The target is a DUF1797 family protein from Bacillaceae, and the sequence used may be one domain of it. The binder is a nanobody, a single antibody domain that recognizes its target mainly through three loops, CDR1, CDR2 and CDR3. Its residues are numbered sequentially along the chain shown. The structures here are computed models, and every verdict on binding comes from a predicted interface score, not from a measurement.

Target sequence: MDLEELKKYLEIGHDIEFKFNNEKYSITPTGTGFCLTKFYNLDHQEYEHFDEFINKVTLNKYKLKDILDQINEIFIY

Starting binder sequence: QVQLQESGGGLVQAGGSLRLSCAASGNISSILIMGWYRQAPGKEREFVAAILREGNALYADSVKGRFTISRDNAKNTVYLQMNSLKPEDTAVYYCASPNGEYWGQGTQVTVSS

The predicted pose of the binder on its target:
Amino acid sequence: MDLEELKKYLEIGHDIEFKFNNEKYSITPTGTGFCLTKFYNLDHQEYEHFDEFINKVTLNKYKLKDILDQINEIFIY
Amino acid sequence: QVQLQESGGGLVQAGGSLRLSCAASGNISSILIMGWYRQAPGKEREFVAAILREGNALYADSVKGRFTISRDNAKNTVYLQMNSLKPEDTAVYYCASPNGEYWGQGTQVTVSS
């Protein structure tokens, strides 16, 4: 998964599920922005705009944009 | 402060259906995500489903296509419709808010073969 693919799917309105370091996450485009959710405990991060979302969202202290090549088990809905 | 109370559990034959309810004593409209978890005897608690305030839903792979989560903010209630139940779905089901801030008491679901 690269950044351009991610942006395309989310802007069209797809939900994306994936794993990173054996933890499951979802990215959900909502009416108010984009939300990353960790399935285990529903910890979540929401930002109104894609540029803000991609630059600030983190998984276990890693920025999403820095670990896109390390996510696996990717499902696009 | 919010208190959560589950109801709707019971004994059902495999292939059957149940609808769980999670009634909140306070206003949940400001809580972005509400979820359902389950725990079988001797097992770790596991994620079942979650619903965002705007209606987007998340599901564990084991329940996709069989369970439907919904949310009525005006009634302060979250629902879990469970269809095509299997013995493996037998557990205590808990309603919860993020990071364990609020949890319900649980409702038992038992699916017999």

In the model, the binder sits on a face of the target built from strands and the loops beside them. From CDR1, Leu32 lies against the target's His44 and Glu46, while Ile33 reaches Thr37, Leu42 and His44. From CDR2, Leu52 touches Thr28 and Cys35, Leu58 fills a space between Ser26, Thr37 and Phe39, and Glu54 hydrogen-bonds around the loop Thr30-Gly31-Thr32. From CDR3, Pro98 covers Leu42 and His44, and Asn99 bonds with Asn41 and Asp43. The framework helps too: Tyr37 and Phe47 meet the Phe39 to Leu42 stretch, Asp61 pairs with the target's Lys24, and Lys64 pairs with Glu17.

The first mutant carries Asn99Asp, in CDR3. Asn99 bonds to the target's Asn41 through both backbone and side chain, and its side chain also bonds to Asp43. The edit keeps the size and adds a negative charge. Asn99Asp is predicted to leave the hold of the binder on the target, versus the working design, about as it was, so Asn99 stays. In the model, Asp99 has no lasting contact with the target, and Glu54 loses its bond to the side chain of Thr30. Those losses would suggest a weaker grip, so the contacts don't explain the result.

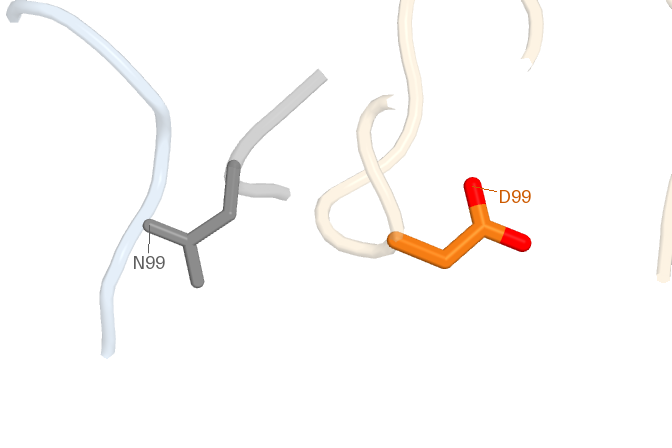
Asn99Asp in close-up, with the old side chain gray, the new one orange and the old binder laid onto the new pose; the target is blue in these views, but none of its residues is close enough to be drawn here. Throughout, dashed lines are the polar contacts of just the one model drawn; the text follows the consensus of the predictions, so the two can differ.

The next mutant carries Glu54Arg, in CDR2. Glu54 bonds to the side chains of Thr30 and Thr32 and to the backbone of Gly31 and Thr32. Arginine is longer and reverses the charge. When introduced into this binder, Glu54Arg is predicted to impair binding to the target severely, and the working design is unchanged. Arg54 now bonds to the backbone of Pro29 and rests on Thr30, while the binder's Tyr37 and Leu52 lose contacts of their own. Probably the longer, positive side chain can't replace glutamate's bonds to this loop.

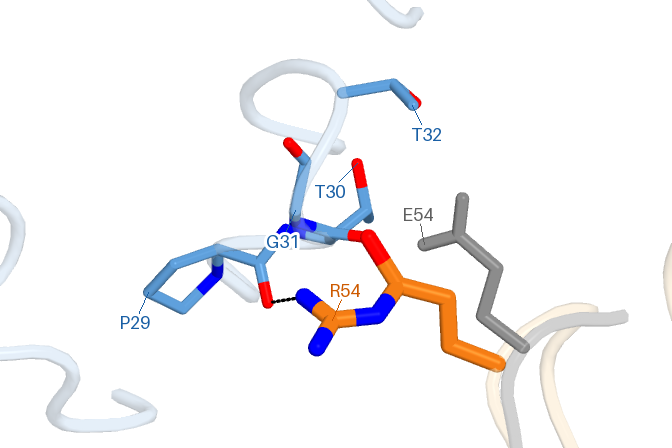
Glu54Arg in close-up, with the target's Pro29, Thr30, Gly31 and Thr32.

Ile33Thr changes CDR1, where Ile33 lies against Thr37, Leu42 and His44 of the target. Threonine is smaller and more polar. Ile33Thr is likely, relative to the working design, strongly detrimental to binding the target, by the same predictions, and Ile33 is kept. The model finds no placement for this mutant that can be trusted, so there are no new contacts to read. A plausible reason is the loss of greasy surface next to Leu42.

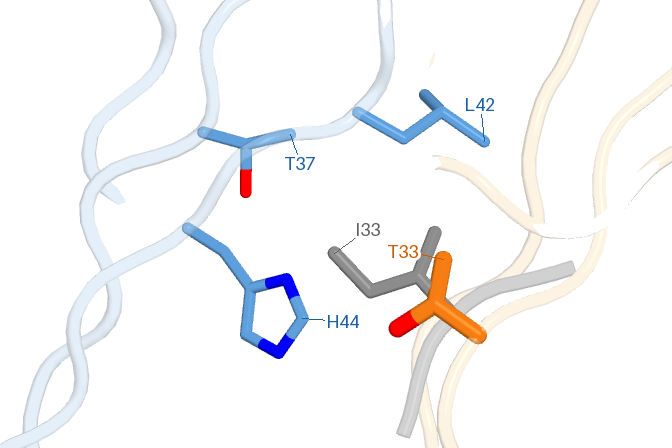
Ile33Thr laid onto the earlier design's pose, with the target's Thr37, Leu42 and His44.

Leu58Trp enlarges a CDR2 side chain that sits among Ser26, Thr37 and Phe39. Tryptophan is also largely nonpolar, but far bulkier. Leu58Trp, applied to this binder, yields a much looser predicted binder of the target, so the leucine remains. Again the model offers no dependable pose. The likely problem is size, since a space that suits leucine may not admit a double ring.

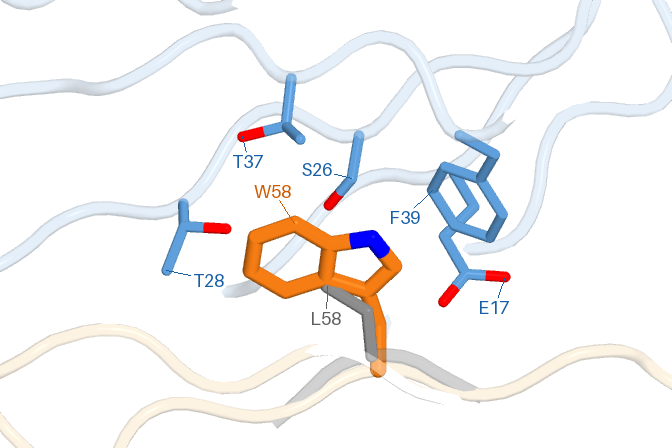
Leu58Trp laid onto the earlier design's pose, with the target's Glu17, Ser26, Thr28, Thr37 and Phe39.

Leu32Phe is in CDR1, where Leu32 touches His44 and Glu46. The edit swaps a branched nonpolar side chain for a larger, flat aromatic one. Judged against the working design, the Leu32Phe variant's predicted hold on the target is firmer, and Phe32 is carried forward. Phe32 keeps both earlier neighbors and adds Cys35. Elsewhere Lys64 gains contact with Tyr77, while Ile33, Ala50 and Glu54 each lose one. The wider reach of the ring probably helps.

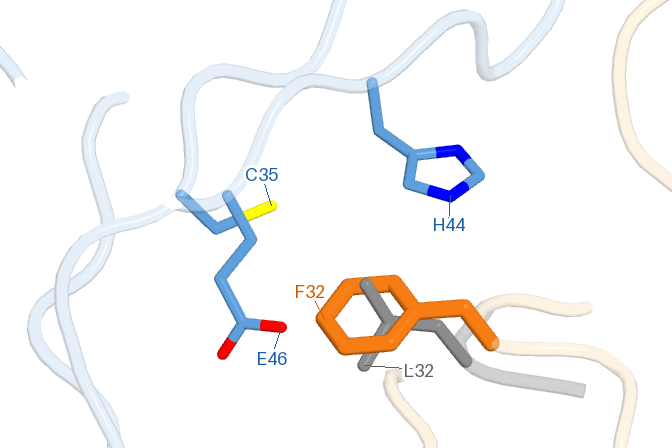
Leu32Phe in close-up, with the target's Cys35, His44 and Glu46.

Gly35Pro comes next, at the inner end of CDR1. Gly35 has no side chain and makes only marginal contact with the target's Leu42; proline adds a rigid ring. Gly35Pro is predicted to leave the hold of the binder on the target, versus the working design, far looser, and Gly35 stays. No reliable pose emerges. Since glycine contributes so little contact itself, the trouble is more likely the added bulk than a lost interaction.

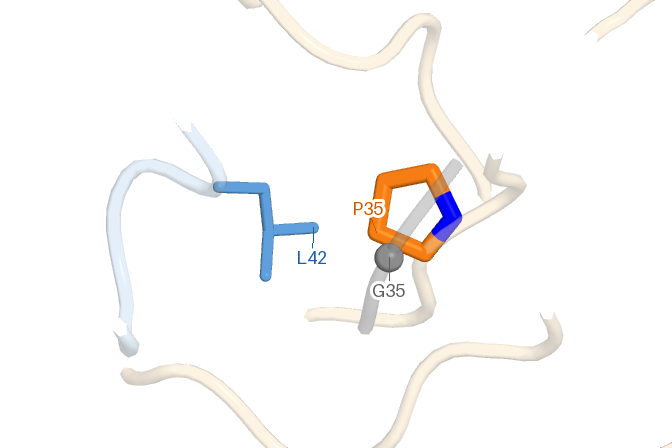
Gly35Pro in close-up, with the target's Leu42.

Pro98His alters CDR3, where Pro98 covers Leu42 and His44. Histidine is larger, polar and aromatic. When introduced into this binder, Pro98His is predicted to impair binding to the target greatly, so Pro98 is retained. The binder shifts in its pose: His98 still meets His44 but no longer Leu42, and Tyr37 and Leu52 lose contacts as well. A polar ring is probably a poor substitute for compact, nonpolar proline beside Leu42.

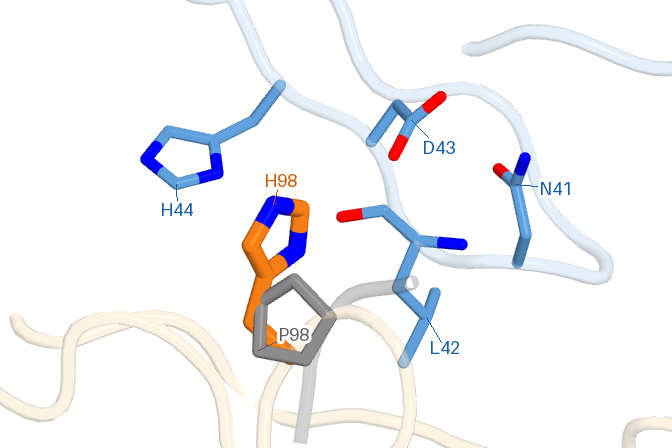
Pro98His in close-up, with the target's Asn41, Leu42, Asp43 and His44.

Leu52Phe is in CDR2, where Leu52 rests on Thr28 and Cys35. Here too leucine gives way to a larger aromatic ring. Leu52Phe is likely, relative to the working design, beneficial for binding the target, as the model predicts it, and Phe52 joins Phe32 in the working design. The new ring keeps Thr28 and Cys35 and extends to Thr30, while Asn99 gains contact with Asp43. The larger nonpolar surface is the likely source of the gain.

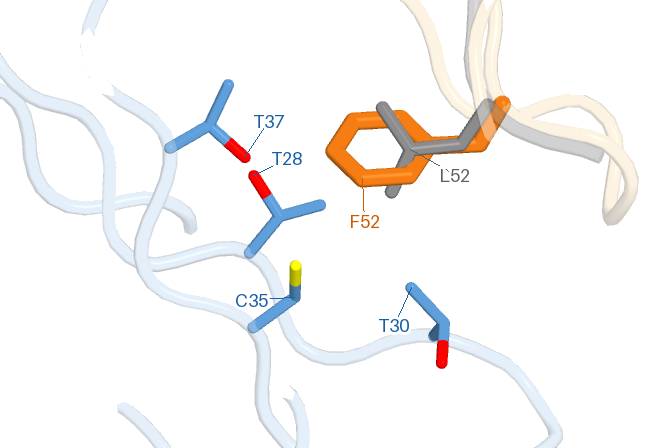
Leu52Phe in close-up, with the target's Thr28, Thr30, Cys35 and Thr37.

Glu54Ser returns to CDR2. In the present working design, Glu54 lies against Thr30 and Thr32. Serine is polar but much shorter, and uncharged. Glu54Ser, applied to this binder, yields a far looser predicted binder of the target, and Glu54 stays. Ser54 has no lasting contact with the target, and both Ile33 and Tyr37 lose some of theirs. Serine is probably too short to reach the threonines.

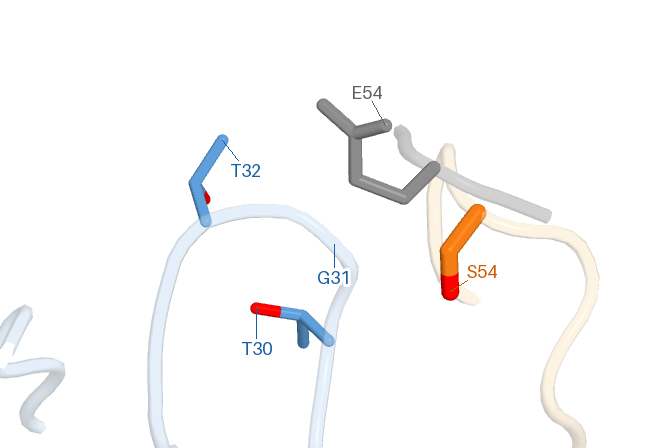
Glu54Ser in close-up, with the target's Thr30, Gly31 and Thr32.

Pro98Glu puts a flexible, negatively charged side chain where Pro98 covers Leu42 and His44. Judged against the working design, the Pro98Glu variant's predicted hold on the target is much looser, and proline is kept. Glu98 touches His44 but not Leu42. Ala50 picks up Leu42, yet the neighboring Asn99 loses its side-chain bonds to Asn41 and Asp43. As with histidine, a polar side chain seems ill suited to the place beside Leu42.

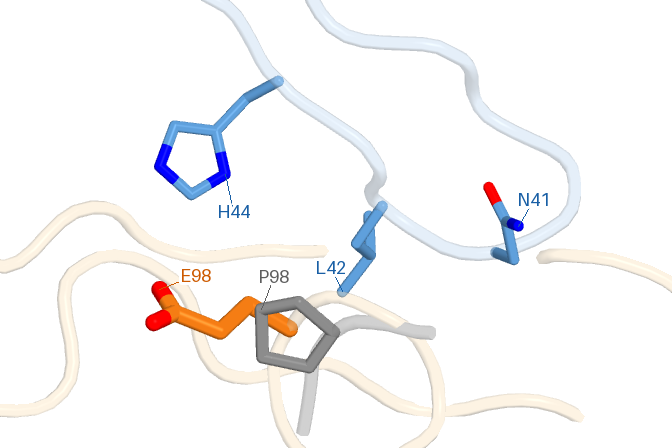
Pro98Glu in close-up, with the target's Asn41, Leu42 and His44.

Leu58Tyr replaces the CDR2 leucine, still lodged among Ser26, Thr37 and Phe39, with an aromatic ring that carries a hydroxyl. Leu58Tyr is predicted to leave the hold of the binder on the target, versus the working design, far looser, so Leu58 remains. The model can't place the mutant with confidence. Tyrosine is smaller than tryptophan but still longer than leucine, so excess size remains the simplest explanation.

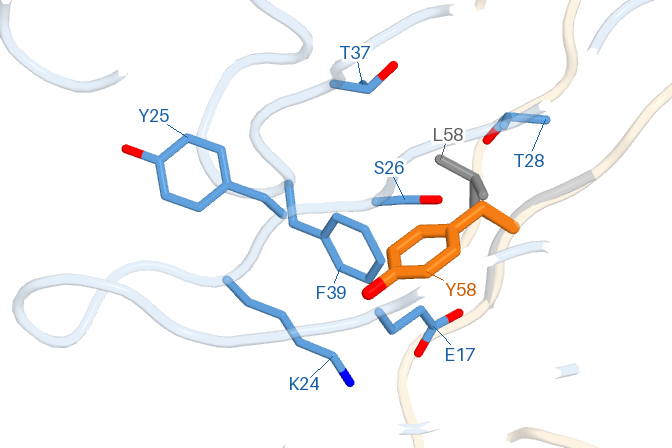
Leu58Tyr laid onto the earlier design's pose, with the target's Glu17, Lys24, Tyr25, Ser26, Thr28, Thr37 and Phe39.

Gly35Trp places the largest natural side chain at the CDR1 glycine, which just grazes Leu42. When introduced into this binder, Gly35Trp is predicted to impair binding to the target severely, and the glycine is retained. No trustworthy pose results. The position probably lacks room for so large a group.

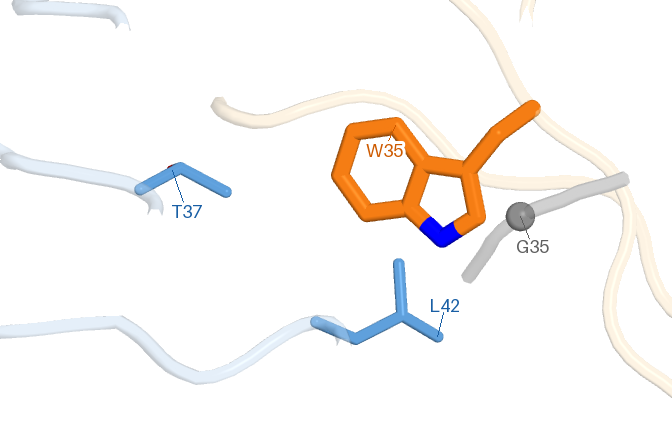
Gly35Trp in close-up, with the target's Thr37 and Leu42.

Gly35Thr tests the same site, and the same slight contact with Leu42, with a much smaller side chain that is branched and polar. Gly35Thr is likely, relative to the working design, strongly detrimental to binding the target, again as a prediction, and Gly35 stays. Here too the model reaches no settled pose. Even a modest side chain may be too much where glycine has none.

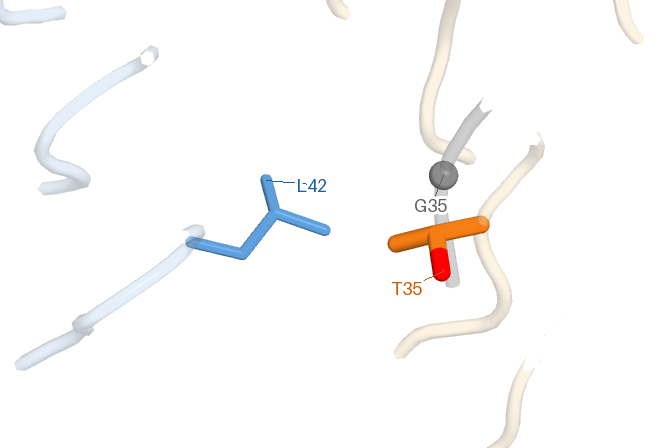
Gly35Thr in close-up, with the target's Leu42.

Glu54Leu exchanges the CDR2 glutamate, which rests on Thr30 and Thr32, for a nonpolar side chain of moderate size. Glu54Leu, applied to this binder, yields a far looser predicted binder of the target, and Glu54 is kept. Leu54 moves onto Gly31. Phe32, Phe47 and Ala50 each gain a contact, but Tyr37 loses its bond to the backbone of Phe39. Leucine can't form hydrogen bonds through its side chain, a likely handicap beside two threonines.

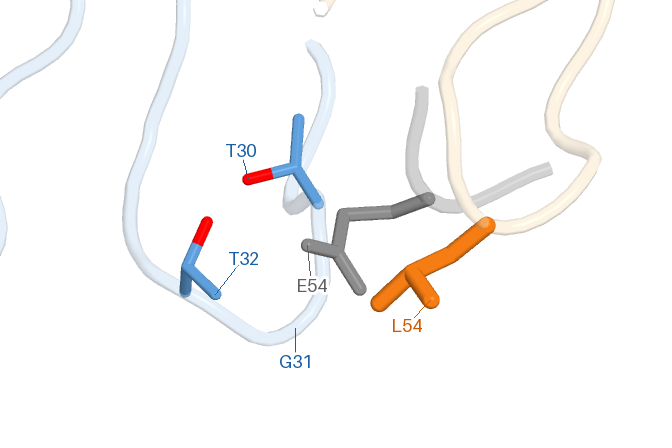
Glu54Leu in close-up, with the target's Thr30, Gly31 and Thr32.

Asn99Gly strips the side chain from the CDR3 residue that bonds to Asn41 through its backbone and to Asn41 and Asp43 through its side chain. Judged against the working design, the Asn99Gly variant's predicted hold on the target is looser, though not drastically so, and Asn99 stays. The backbone bond to Asn41 survives. Tyr37 gains a bond to the backbone of Asn41, while Phe47 loses Leu42. The missing side-chain bonds probably account for much of the loss.

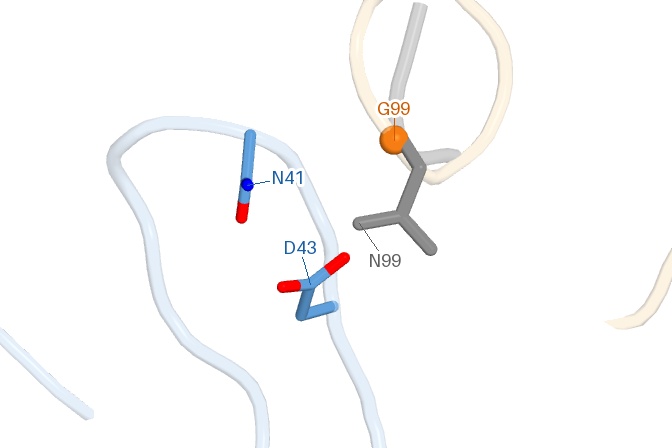
Asn99Gly in close-up, with the target's Asn41 and Asp43.

Glu54Asp keeps the negative charge beside Thr30 and Thr32 but shortens the side chain by one carbon. Glu54Asp is predicted to leave the hold of the binder on the target, versus the working design, far looser, so glutamate remains. The model gives no dependable pose. Charge alone is evidently not enough in these predictions, and the shorter reach is the likely fault.

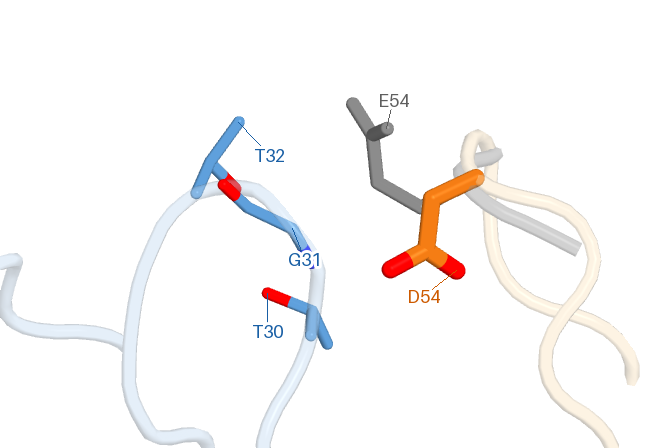
Glu54Asp laid onto the earlier design's pose, with the target's Thr30, Gly31 and Thr32.

Phe32Lys revisits CDR1, where Phe32 touches Cys35, His44 and Glu46. The edit gives up the aromatic ring for a long, flexible chain with a positive charge. When introduced into this binder, Phe32Lys is predicted to improve binding to the target, and Lys32 enters the working design. Lys32 gives up Cys35 but stays on His44 and forms a salt bridge with Glu46. Ile33 also regains Thr37, though Glu54 now sits near the like charge of Glu46. The new pairing of opposite charges is the likely benefit.

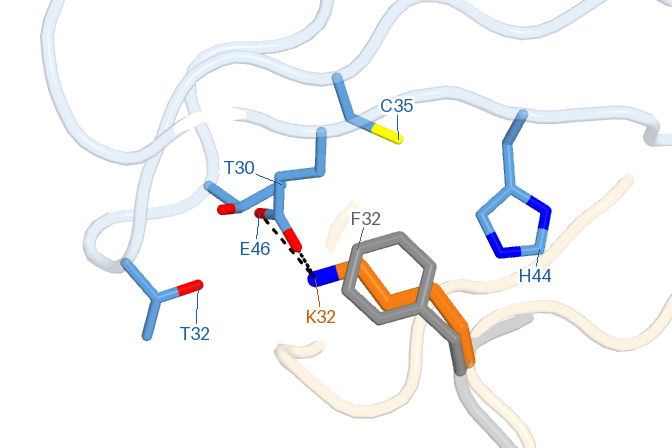
Phe32Lys in close-up, with the target's Thr30, Thr32, Cys35, His44 and Glu46.

Leu58Tyr appears again, now in a binder with Lys32. Leu58 still touches Ser26, Thr37 and Phe39. Leu58Tyr is likely, relative to the working design, strongly detrimental to binding the target, according to the prediction, and Leu58 is kept. As before, no pose can be trusted. The change at position 32 doesn't rescue the larger ring, which fits the idea that the limit is local space.

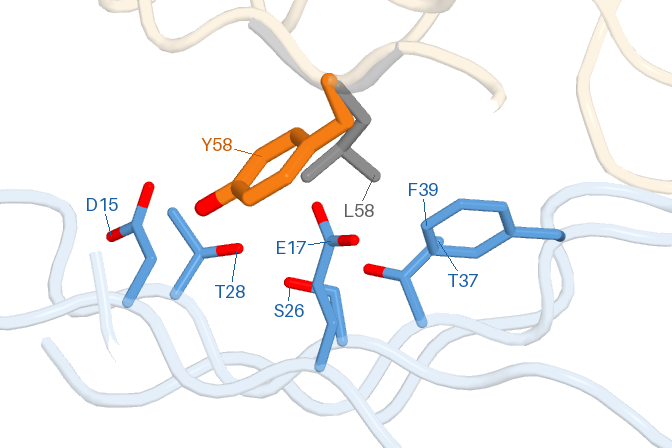
Leu58Tyr laid onto the earlier design's pose, with the target's Asp15, Glu17, Ser26, Thr28, Thr37 and Phe39.

The best design overall is therefore the one with Lys32 and Phe52 in place of the two original leucines. It is predicted to bind far better than the starting design, and its modelled interface is confident.

Final binder sequence: QVQLQESGGGLVQAGGSLRLSCAASGNISSIKIMGWYRQAPGKEREFVAAIFREGNALYADSVKGRFTISRDNAKNTVYLQMNSLKPEDTAVYYCASPNGEYWGQGTQVTVSS

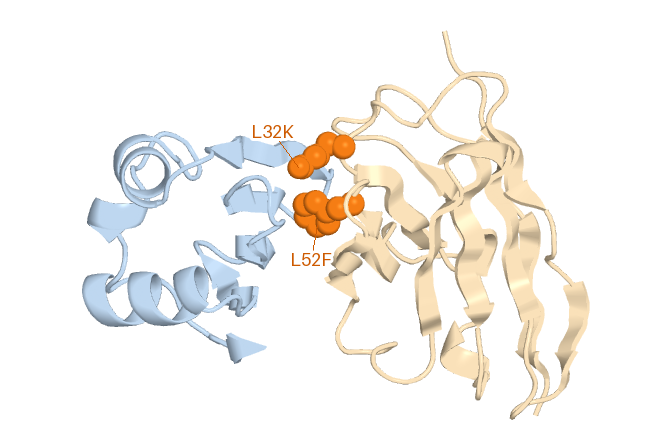
The whole final complex, with the target pale blue, the binder pale orange and the side chains that differ from the start shown as orange spheres.

What the predictions favor on this target is a nonpolar center with polar contacts around it. Near Leu42, the binder needs compact nonpolar side chains: Ile33 and Pro98 serve well, and the polar replacements tried there fare badly. Leu58 suits the space among Ser26, Thr37 and Phe39, where larger aromatic rings are best avoided. Gly35 should stay glycine, since every side chain tried there is costly. Position 52 favors a broad aromatic ring that spans Thr28, Thr30 and Cys35. Position 32 gains first from an aromatic ring and then from a lysine that can pair with Glu46.

Beside Thr30 and Thr32, position 54 calls for glutamate itself: a shorter acid, a small polar group, a nonpolar chain and a positive one all fare much worse. Position 99 is more forgiving. Asparagine bonds well to Asn41 and Asp43, and losing its side chain costs something, yet aspartate ranks about equal in the starting design for reasons the contacts leave unclear. Tyr37, Phe47, Asp61 and Lys64 also touch the target in the final model, the last two through salt bridges with Lys24 and Glu17. None of them is varied here, so keeping them is a sensible default, not a tested lesson.